# Reshaping a minibinder against a nuclease domain

A tyrosine on a strand of the target forms the hub of this binding site, with binder side chains gathered around it and a hydrogen bond reaching its backbone. The target is a Phage-Barnase-EndoU-ColicinE5/D-RelE like nuclease 3 domain-containing protein from Gammaproteobacteria, and its partner is an 87-residue helical minibinder. All structures and shifts in binding here are computed, and none has been checked by measurement.

Target sequence: MNVLLPGDVSHQVLNNKKTKNARVTNSKGTTSFGQIPKLNSQFPEAEVILKLGDPGFYDLKVKQLKGAFGLRHIWDKHRSEINAQDASDVVKFIENVIRGGAEVLIEYGKDPNKPIILESSSGMVIVELKRPQGEDPYYSIVTAYDRKSHPGTLMGTL

Starting binder: MLSKAEFLQIALNIFFYEKMLEENGLDDASEEYIKNRFEDLYERFSEAPDDVSDEELDEYFKELKELIGEFDSFEEFEKYVEEYLAQ

Modelled complex:
Amino acid sequence: MNVLLPGDVSHQVLNNKKTKNARVTNSKGTTSFGQIPKLNSQFPEAEVILKLGDPGFYDLKVKQLKGAFGLRHIWDKHRSEINAQDASDVVKFIENVIRGGAEVLIEYGKDPNKPIILESSSGMVIVELKRPQGEDPYYSIVTAYDRKSHPGTLMGTL
Amino acid sequence: MLSKAEFLQIALNIFFYEKMLEENGLDDASEEYIKNRFEDLYERFSEAPDDVSDEELDEYFKELKELIGEFDSFEEFEKYVEEYLAQ
């Protein structure tokens, strides 16, 4: 199963670890949440995608959560902050943040693999560029929350 | 069978997730989330994750929760685990 509607992501699905790379659609049933324009030679024009994701694990060496991304991570860490009652609410929150006109920022120096921030008055969505072999690149949503600024360089808008 | 190092790292993770859930607001699904995270963590940290029965997993989970409960904070438990692993 490669694609899920938000309404099909029950708490049971959120609670298991299967199919972390499955895509979760927007509220209209399509997989793109928006398109980031070409920002520079490192960051191409590509679609923004939500994956079911992985809750990750706490790595004692770096004292940070590692490997966490996507819907499961946002649900685990941020659901009360964004007032989400189910996966559909998380999807709606993401849509609200990245609706047309959201700013695209690059934040250097914090996490070299996830420097792209989509920001609006509704909150923030952090994405990671993926370049799978044999496929077009895309931006995978890592996390989302309802505040607020990271220092970053404005590079464009959706 | 878990080594003590593996058990402590899983326990540290469960404590981390419990702290994160408390900060995010507990609900009636929180115990299920923690149990499922434990099973996932067992698979990630154990060298032989398929060699365990459901009853053994339940016993490990119970022991882990008892151990975590002996500490006042995540930071105290983290230090305990760091010191054990550094020997």
């Amino acid at each position: 199963m490669n694609v899920l509607l938000p309404g099909d992501v029950s708490h049971q699905v959120l609670n298991n670890k299967k199919t972390k790379n499955a895509r979760v659609t927007n509220s209209k049933g399509t997989t793109s949440f928006g398109q980031i324009p070409k920002l520079n030679s490192q960051f191409p024009e590509a679609e923004v995608i939500l994956k079911l994701g992985d809750p990750g694990f706490y790595d004692l060496k770096v004292k940070q959560l590692k490997g966490a991304f996507g819907l499961r991570h946002i649900w685990d860490k941020h659901r009360s902050e964004i007032n989400a009652q189910d996966a559909s609410d998380v999807v709606k929150f993401i849509e609200n943040v990245i609706r047309g006109g959201a700013e695209v920022l690059i934040e250097y120096g914090k996490d070299p693999n996830k420097p792209i921030i989509l920001e609006s008055s509704s909150g923030m969505v952090i994405v990671e560029l993926k370049r799978p072999q044999g496929e077009d690149p895309y931006y995978s949503i890592v996390t989302a929350y309802d505040r607020k600024s990271h220092p970053g360089t404005l590079m464009g808008t959706l | 069978m878990l080594s003590k190092a593996e058990f402590l790292q899983i326990a540290l993770n469960i404590f981390f997730y419990e702290k994160m859930l408390e900060e995010n607001g507990l609900d009636d699904a929180s115990e299920e989330y923690i149990k499922n995270r434990f099973e996932d963590l067992y698979e990630r940290f154990s060298e032989a994750p398929d060699d365990v029965s459901d009853e053994e997993l339940d016993e490990y989970f119970k022991e882990l929760k008892e151990l975590i409960g002996e500490f006042d904070s995540f930071e105290e438990f983290e230090k305990y685990v760091e010191e054990y692993l550094a020997q």

That tyrosine is target Y58, part of a hydrophobic patch with F57, L60 and L65. Binder helices 1 and 4 cover it. Helix 1 continues toward target D76 to S80, while helix 2 meets target F57 and the loop from N15 to K17. Each mutant is built on and compared with the template, the best design so far.

## 1. L26E

Predicted affinity for the target after L26E is essentially unchanged. The binder's loop leucine has no stable target contact, whereas glutamate forms a salt bridge with target R79. The pairing may only repay the cost of drawing the charges out of water. The starting design remains the template.

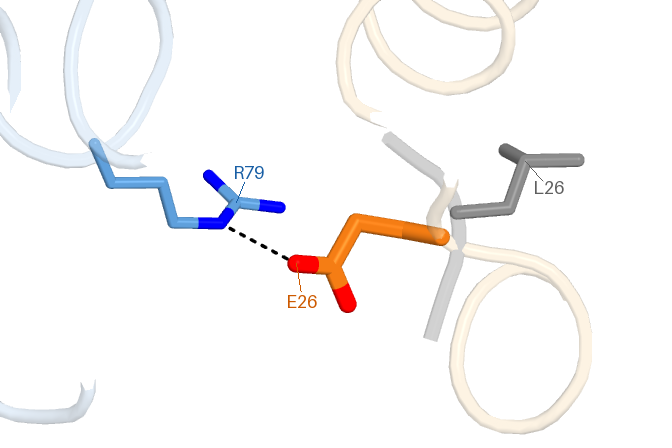
L26E beside target R79, with the old side chain gray, the new one orange and the target blue. In every panel, a dashed line is a polar contact in that particular model; the discussion ignores those that don't recur across predictions.

## 2. N24Y and R44K

It would seem that N24Y with R44K leaves predicted affinity far lower. Binder N24 hydrogen-bonds to target S80 and the backbone of D76. Tyrosine lies against target R79 and S80 but keeps only the bond to the S80 backbone. Binder K44 still touches target F57 but lacks arginine's salt bridge to target D54. Neither change can be blamed alone, and both are dropped.

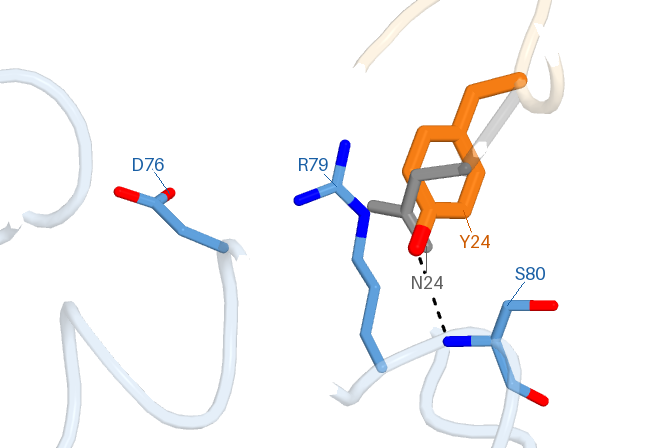
N24Y near target D76, R79 and S80, with the old binder superimposed on the new pose.

## 3. R44Q

As a result of R44Q, modelled affinity is neither clearly gained nor lost. Glutamine gives up the bridge to target D54 and only grazes target K17 and F57. Binder E43 also loses its bridge to target K17. These charge pairs apparently contribute little overall. The template keeps R44.

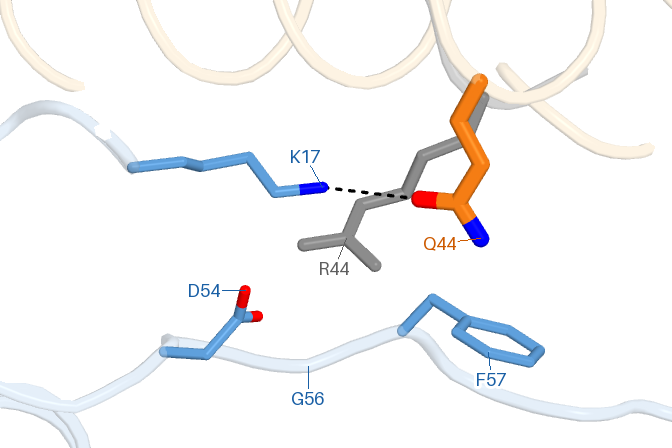
R44Q with target K17, D54, G56 and F57.

## 4. D27Y and E78K

The expected effect of D27Y with E78K on affinity is strongly detrimental. Binder D27 is a loop residue without a regular target partner, but E78, on helix 4, hydrogen-bonds to target Y58 and rests against L60 and K63. The mutant cannot be placed reliably, so its contacts are unknown. Repulsion between the new lysine and target K63 is plausible, though D27Y may contribute. Both changes are discarded.

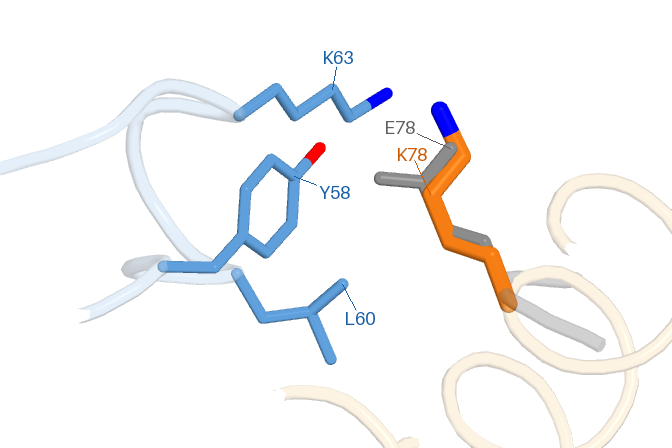
E78K with target Y58, L60 and K63.

## 5. D40N and E78S

Computed affinity after D40N and E78S is about the same. Binder D40 touches target K17, and asparagine adds contact with N16 and a hydrogen bond to the N15 backbone. Binder S78 loses glutamate's hold on target Y58 and K63, and merely brushes L60. Either a gain offsets a loss or neither matters much. The template stands.

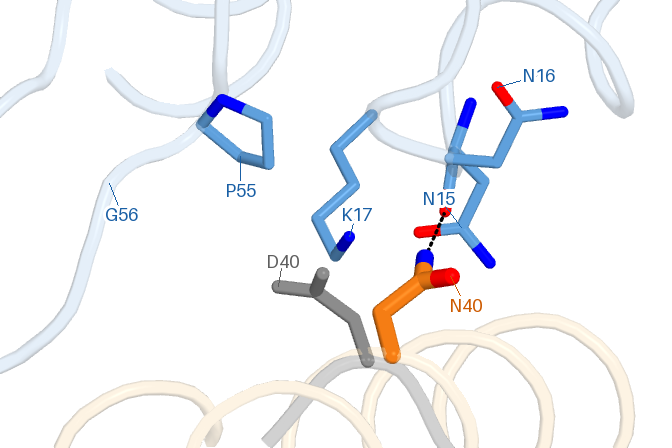
D40N among target N15, N16, K17, P55 and G56.

## 6. E43I and F74Y

E43I with F74Y would seem to leave predicted affinity lower. The binder adopts a different pose, in which I43 touches target G67 in place of glutamate's salt bridge to K17. Binder Y74 loses the contact that phenylalanine makes with target Y58. The added hydroxyl may fit poorly there, but its effect cannot be separated from that of E43I. Neither is kept.

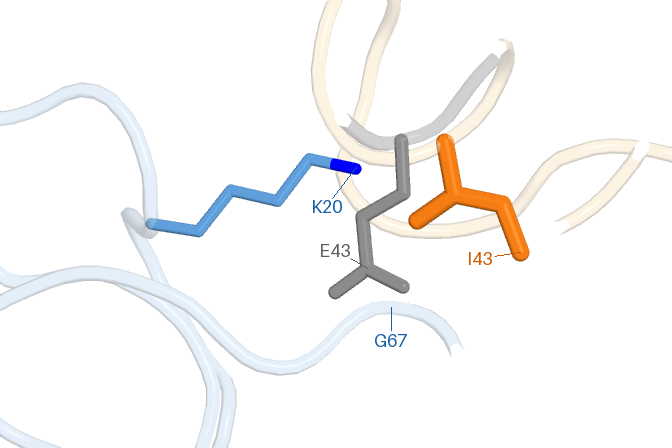
E43I with target K20 and G67, the old binder overlaid on the new pose.

## 7. N24K

With N24K, little affinity is predicted to be gained or lost. On helix 1, the binder trades asparagine's hydrogen bonds to target D76 and S80 for a salt bridge with E81. One polar arrangement appears able to stand in for another here. The template retains N24.

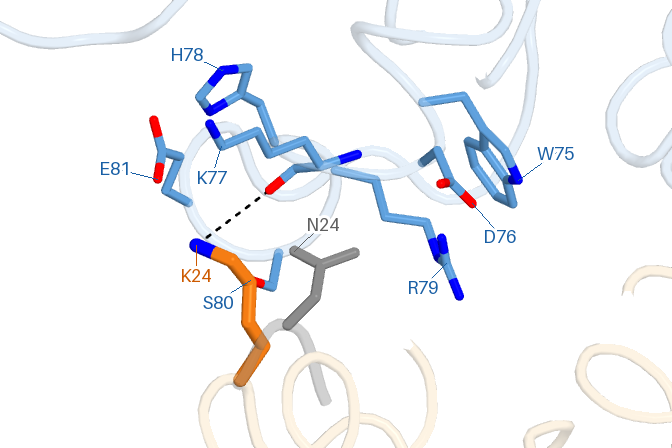
N24K alongside target residues W75 to E81.

## 8. R44Y

No appreciable effect on affinity is expected from R44Y. Like arginine, tyrosine leans on target F57, but it cannot form the salt bridge to target D54. The bridge from binder E43 to target K17 also lapses. As with R44Q, these pairs look dispensable, yet removing them brings no benefit, and the template stays.

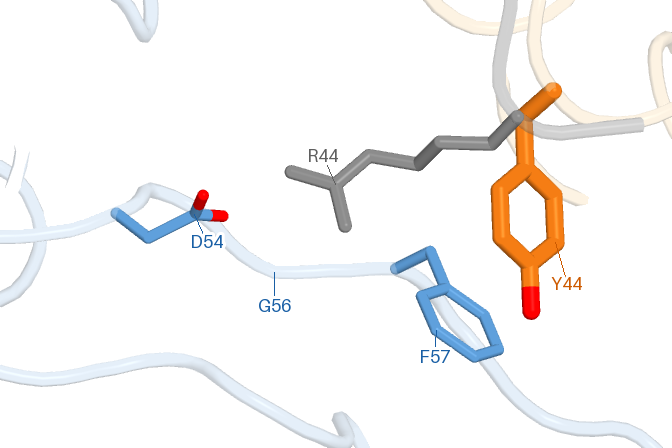
R44Y with target D54, G56 and F57.

## 9. Y17F

Predicted affinity after Y17F is improved. Binder Y17, on helix 1, touches target P55 and hydrogen-bonds to the backbone of P55 and G56. Phenylalanine gives up those bonds and nestles against target P55, F57 and L65. A hydroxyl is costly to take out of water and restricts where its ring can sit, so removing it probably lets the ring settle into the hydrophobic patch. This mutant becomes the template.

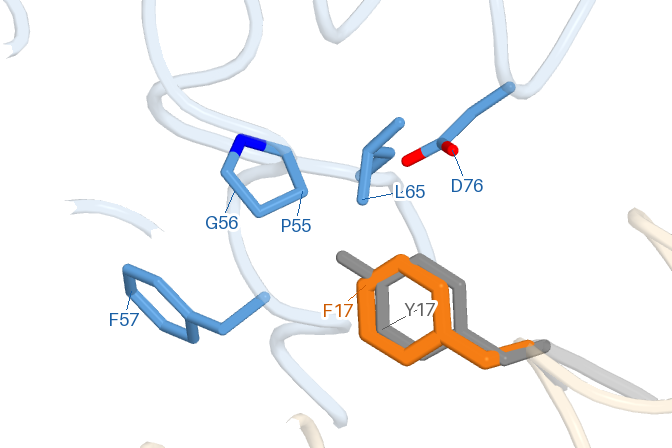
Y17F among target P55, G56, F57, L65 and D76.

## 10. L41F

It would seem that L41F leaves modelled affinity about where it was. Leucine on binder helix 2 scarcely reaches target F57. Phenylalanine makes fuller contact, but binder F17 loses its own contact with F57. The rings may be competing for the same surface, so that extra bulk only redistributes the packing. L41F is not adopted.

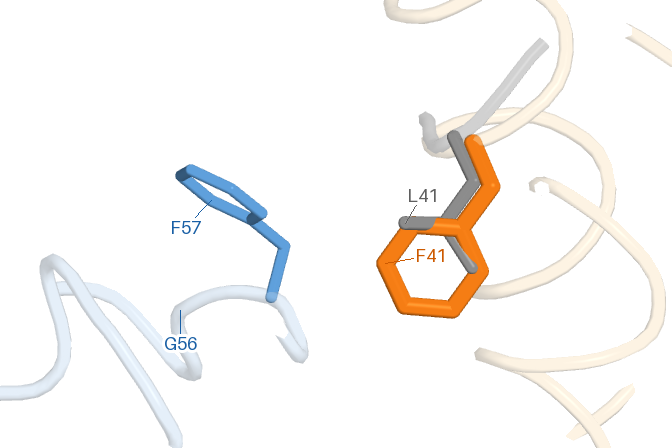
L41F next to target G56 and F57.

## 11. F17V and G25N

As a result of F17V and G25N, computed affinity is reduced. Binder V17 has none of phenylalanine's steady contacts with target P55, F57 and L65, and neighbouring binder F16 also lets go of L65. Replacing binder G25 removes a hydrogen bond from its backbone to target R79. Valine is probably too short for the patch, although losing a flexible loop glycine could matter too. The template keeps F17 and G25.

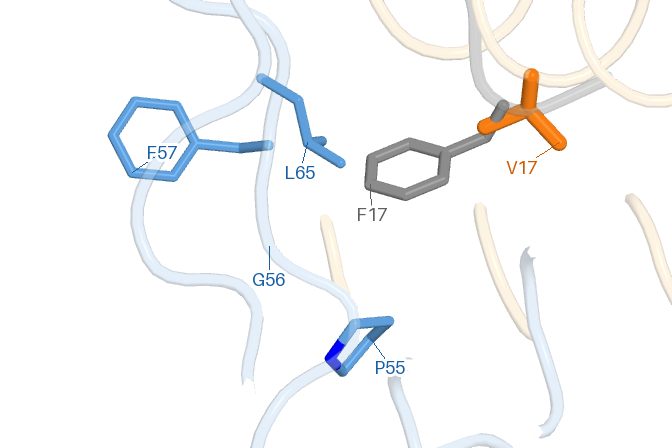
F17V with target P55, G56, F57 and L65.

## 12. E82Y

The predicted effect of E82Y on affinity is severely detrimental. Binder E82, on helix 4, lies against target L60 and forms a salt bridge with K63. With tyrosine, the binder docks differently, and the new side chain touches and hydrogen-bonds to target R131. This lone change suggests that the acid helps position helix 4, or that a bulky ring cannot fit in its place. E82 stays.

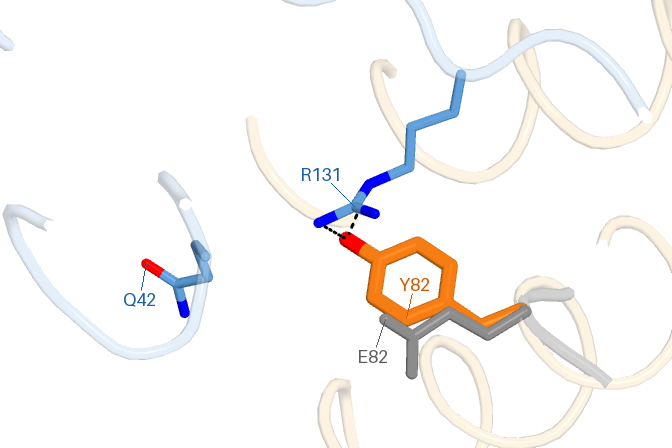
E82Y with target Q42 and R131, the old binder superimposed on the new pose.

## 13. N13F and L26E

Modelled affinity after N13F and L26E is greatly reduced. In the template, binder N13 hydrogen-bonds to the backbone of target Y58, and binder L26 now touches target R79. No trustworthy pose emerges for the mutant. Because L26E alone is neutral in the starting design, suspicion falls on N13F, whose ring adds bulk and cannot satisfy the strand's polar backbone. Neither change goes forward.

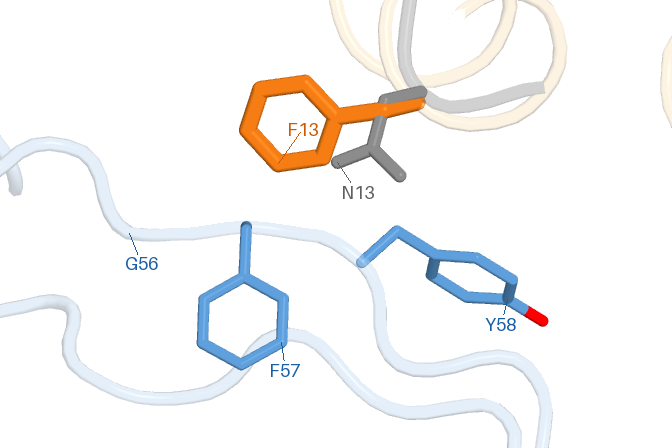
N13F near target G56, F57 and Y58, with the mutant overlaid on the template's pose.

## 14. L12M

L12M would seem to leave computed affinity lower. Binder L12 sits against target Y58 and L60. In the mutant the pose shifts, and methionine meets target R131 instead. Both side chains are hydrophobic, so leucine's compact, branched shape is probably what suits this spot. The template keeps L12.

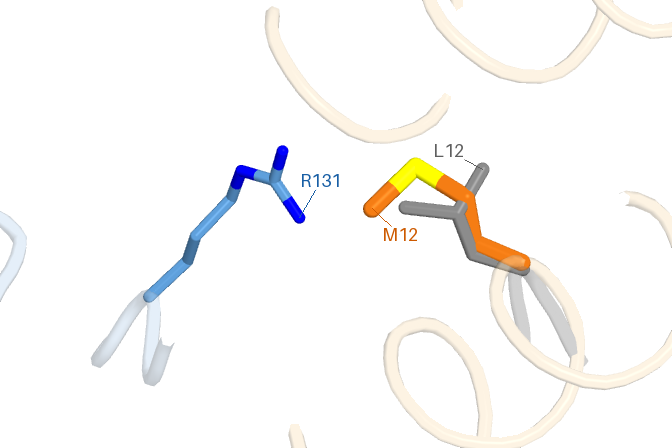
L12M beside target R131, with the old binder overlaid on the new pose.

## 15. R37T

As a result of R37T, predicted affinity declines. From binder helix 2, R37 hydrogen-bonds to the backbone of target N15, rests on P55 and forms a salt bridge with D76. Threonine offers only a hydrogen bond to target K17, while binder N36 and E43 also lose contacts with that loop. Arginine's length and charge likely let it tie together separate parts of the site. R37 is retained.

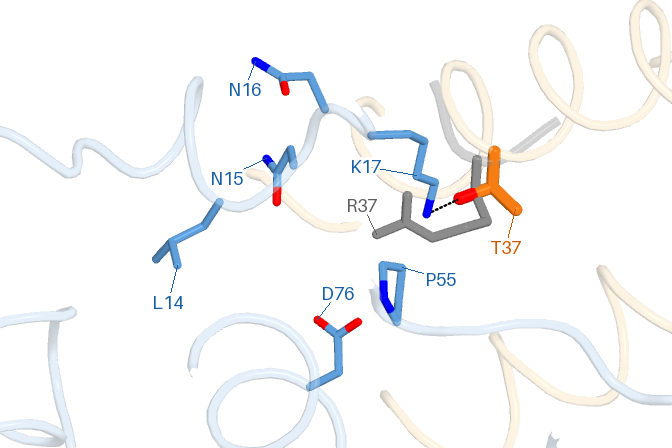
R37T with target L14 to K17, P55 and D76.

## 16. Q9L and D54E

The expected effect of the binder changes Q9L and D54E on affinity is beneficial. Binder Q9, on helix 1, has no lasting target contact, whereas leucine reaches target L60. Binder position 54, on helix 3, makes no steady contact with the target in either form. Binder Y33, R37 and D40 also gain contacts with target N15 or N16. Wider hydrophobic coverage by L9 is the simplest explanation, but no mutant isolates it. Both changes join Y17F in the template.

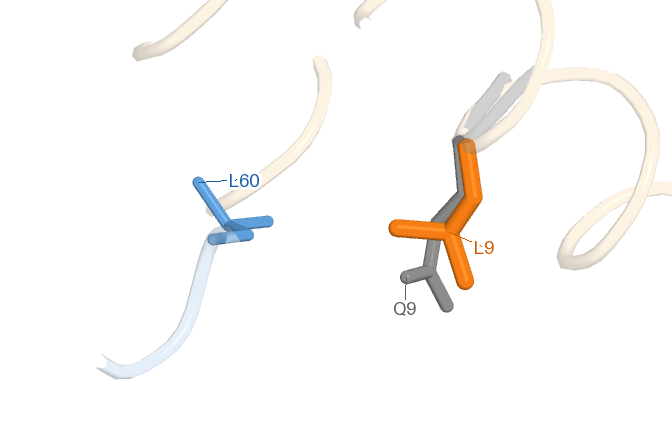
Q9L beside target L60.

## 17. R44K and A48N

Predicted affinity after R44K and A48N is sharply reduced. In the template, binder R44 engages target D54 and F57, while binder loop residue A48 has no regular target partner. The mutant's placement is too uncertain for contacts to explain the drop. R44K also appears in mutant 2, which fares similarly, but it is never tested alone. Since glutamine and tyrosine are tolerated there, a lost salt bridge is unlikely to be the whole reason. The template is unchanged.

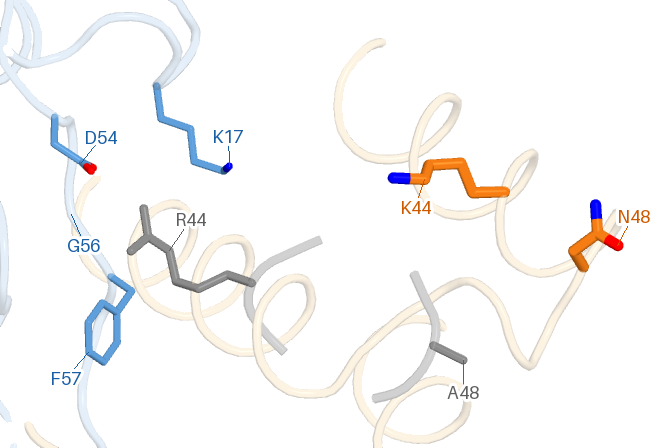
R44K and A48N with target K17, D54, G56 and F57, the mutant superimposed on the template's pose.

## 18. L21Q

It would seem that L21Q leaves modelled affinity roughly where it was. Binder L21, on helix 1, touches target D76, and glutamine hydrogen-bonds to D76 and R79. Meanwhile, binder N24 releases target K77, and binder Y33 loses its hydrogen bond to target N15. The new bonds may simply balance those lost. L21Q is set aside.

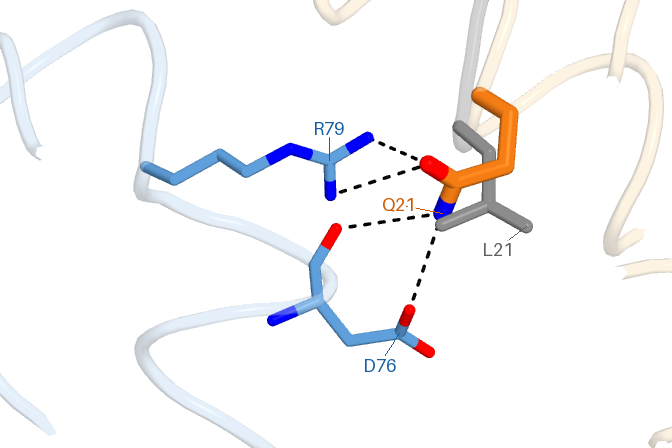
L21Q with target D76 and R79.

## The resulting design

The best design overall is mutant 16, which carries Q9L, Y17F and D54E and is predicted to bind far better than the starting binder.

Final binder: MLSKAEFLLIALNIFFFEKMLEENGLDDASEEYIKNRFEDLYERFSEAPDDVSEEELDEYFKELKELIGEFDSFEEFEKYVEEYLAQ

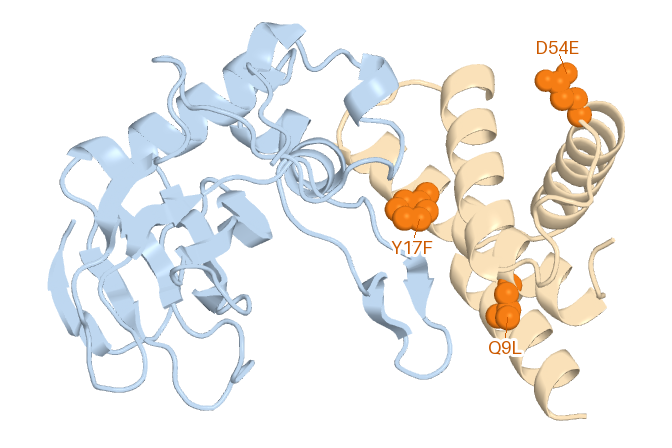
The whole final complex, with the target pale blue, the binder pale orange and the side chains changed by Q9L, Y17F and D54E as orange spheres.

## What this target wants from a binder

The predictions favor well-fitted hydrophobic side chains along binder helix 1, covering target F57, Y58, L60 and L65. That means leucine at 12, phenylalanine rather than tyrosine at 17, and probably leucine at 9. Binder F16, F45 and F74 complete this surface, though none is tested alone.

Around that core, they favor particular polar residues on the binder: N13 for the backbone of target Y58, the long, positive R37 spanning target N15, P55 and D76, and acidic E82 beside target K63. Binder positions 21, 24, 26, 41 and 44 each tolerate at least one alternative, but new salt bridges, hydrogen bonds or bulk there bring no predicted gain.

The predictions argue against methionine at binder position 12, a short side chain at 37 and an aromatic ring at 82. With less certainty, because the changes come in pairs, they also discourage a ring at 13, a small residue at 17 and lysine at 44 or 78.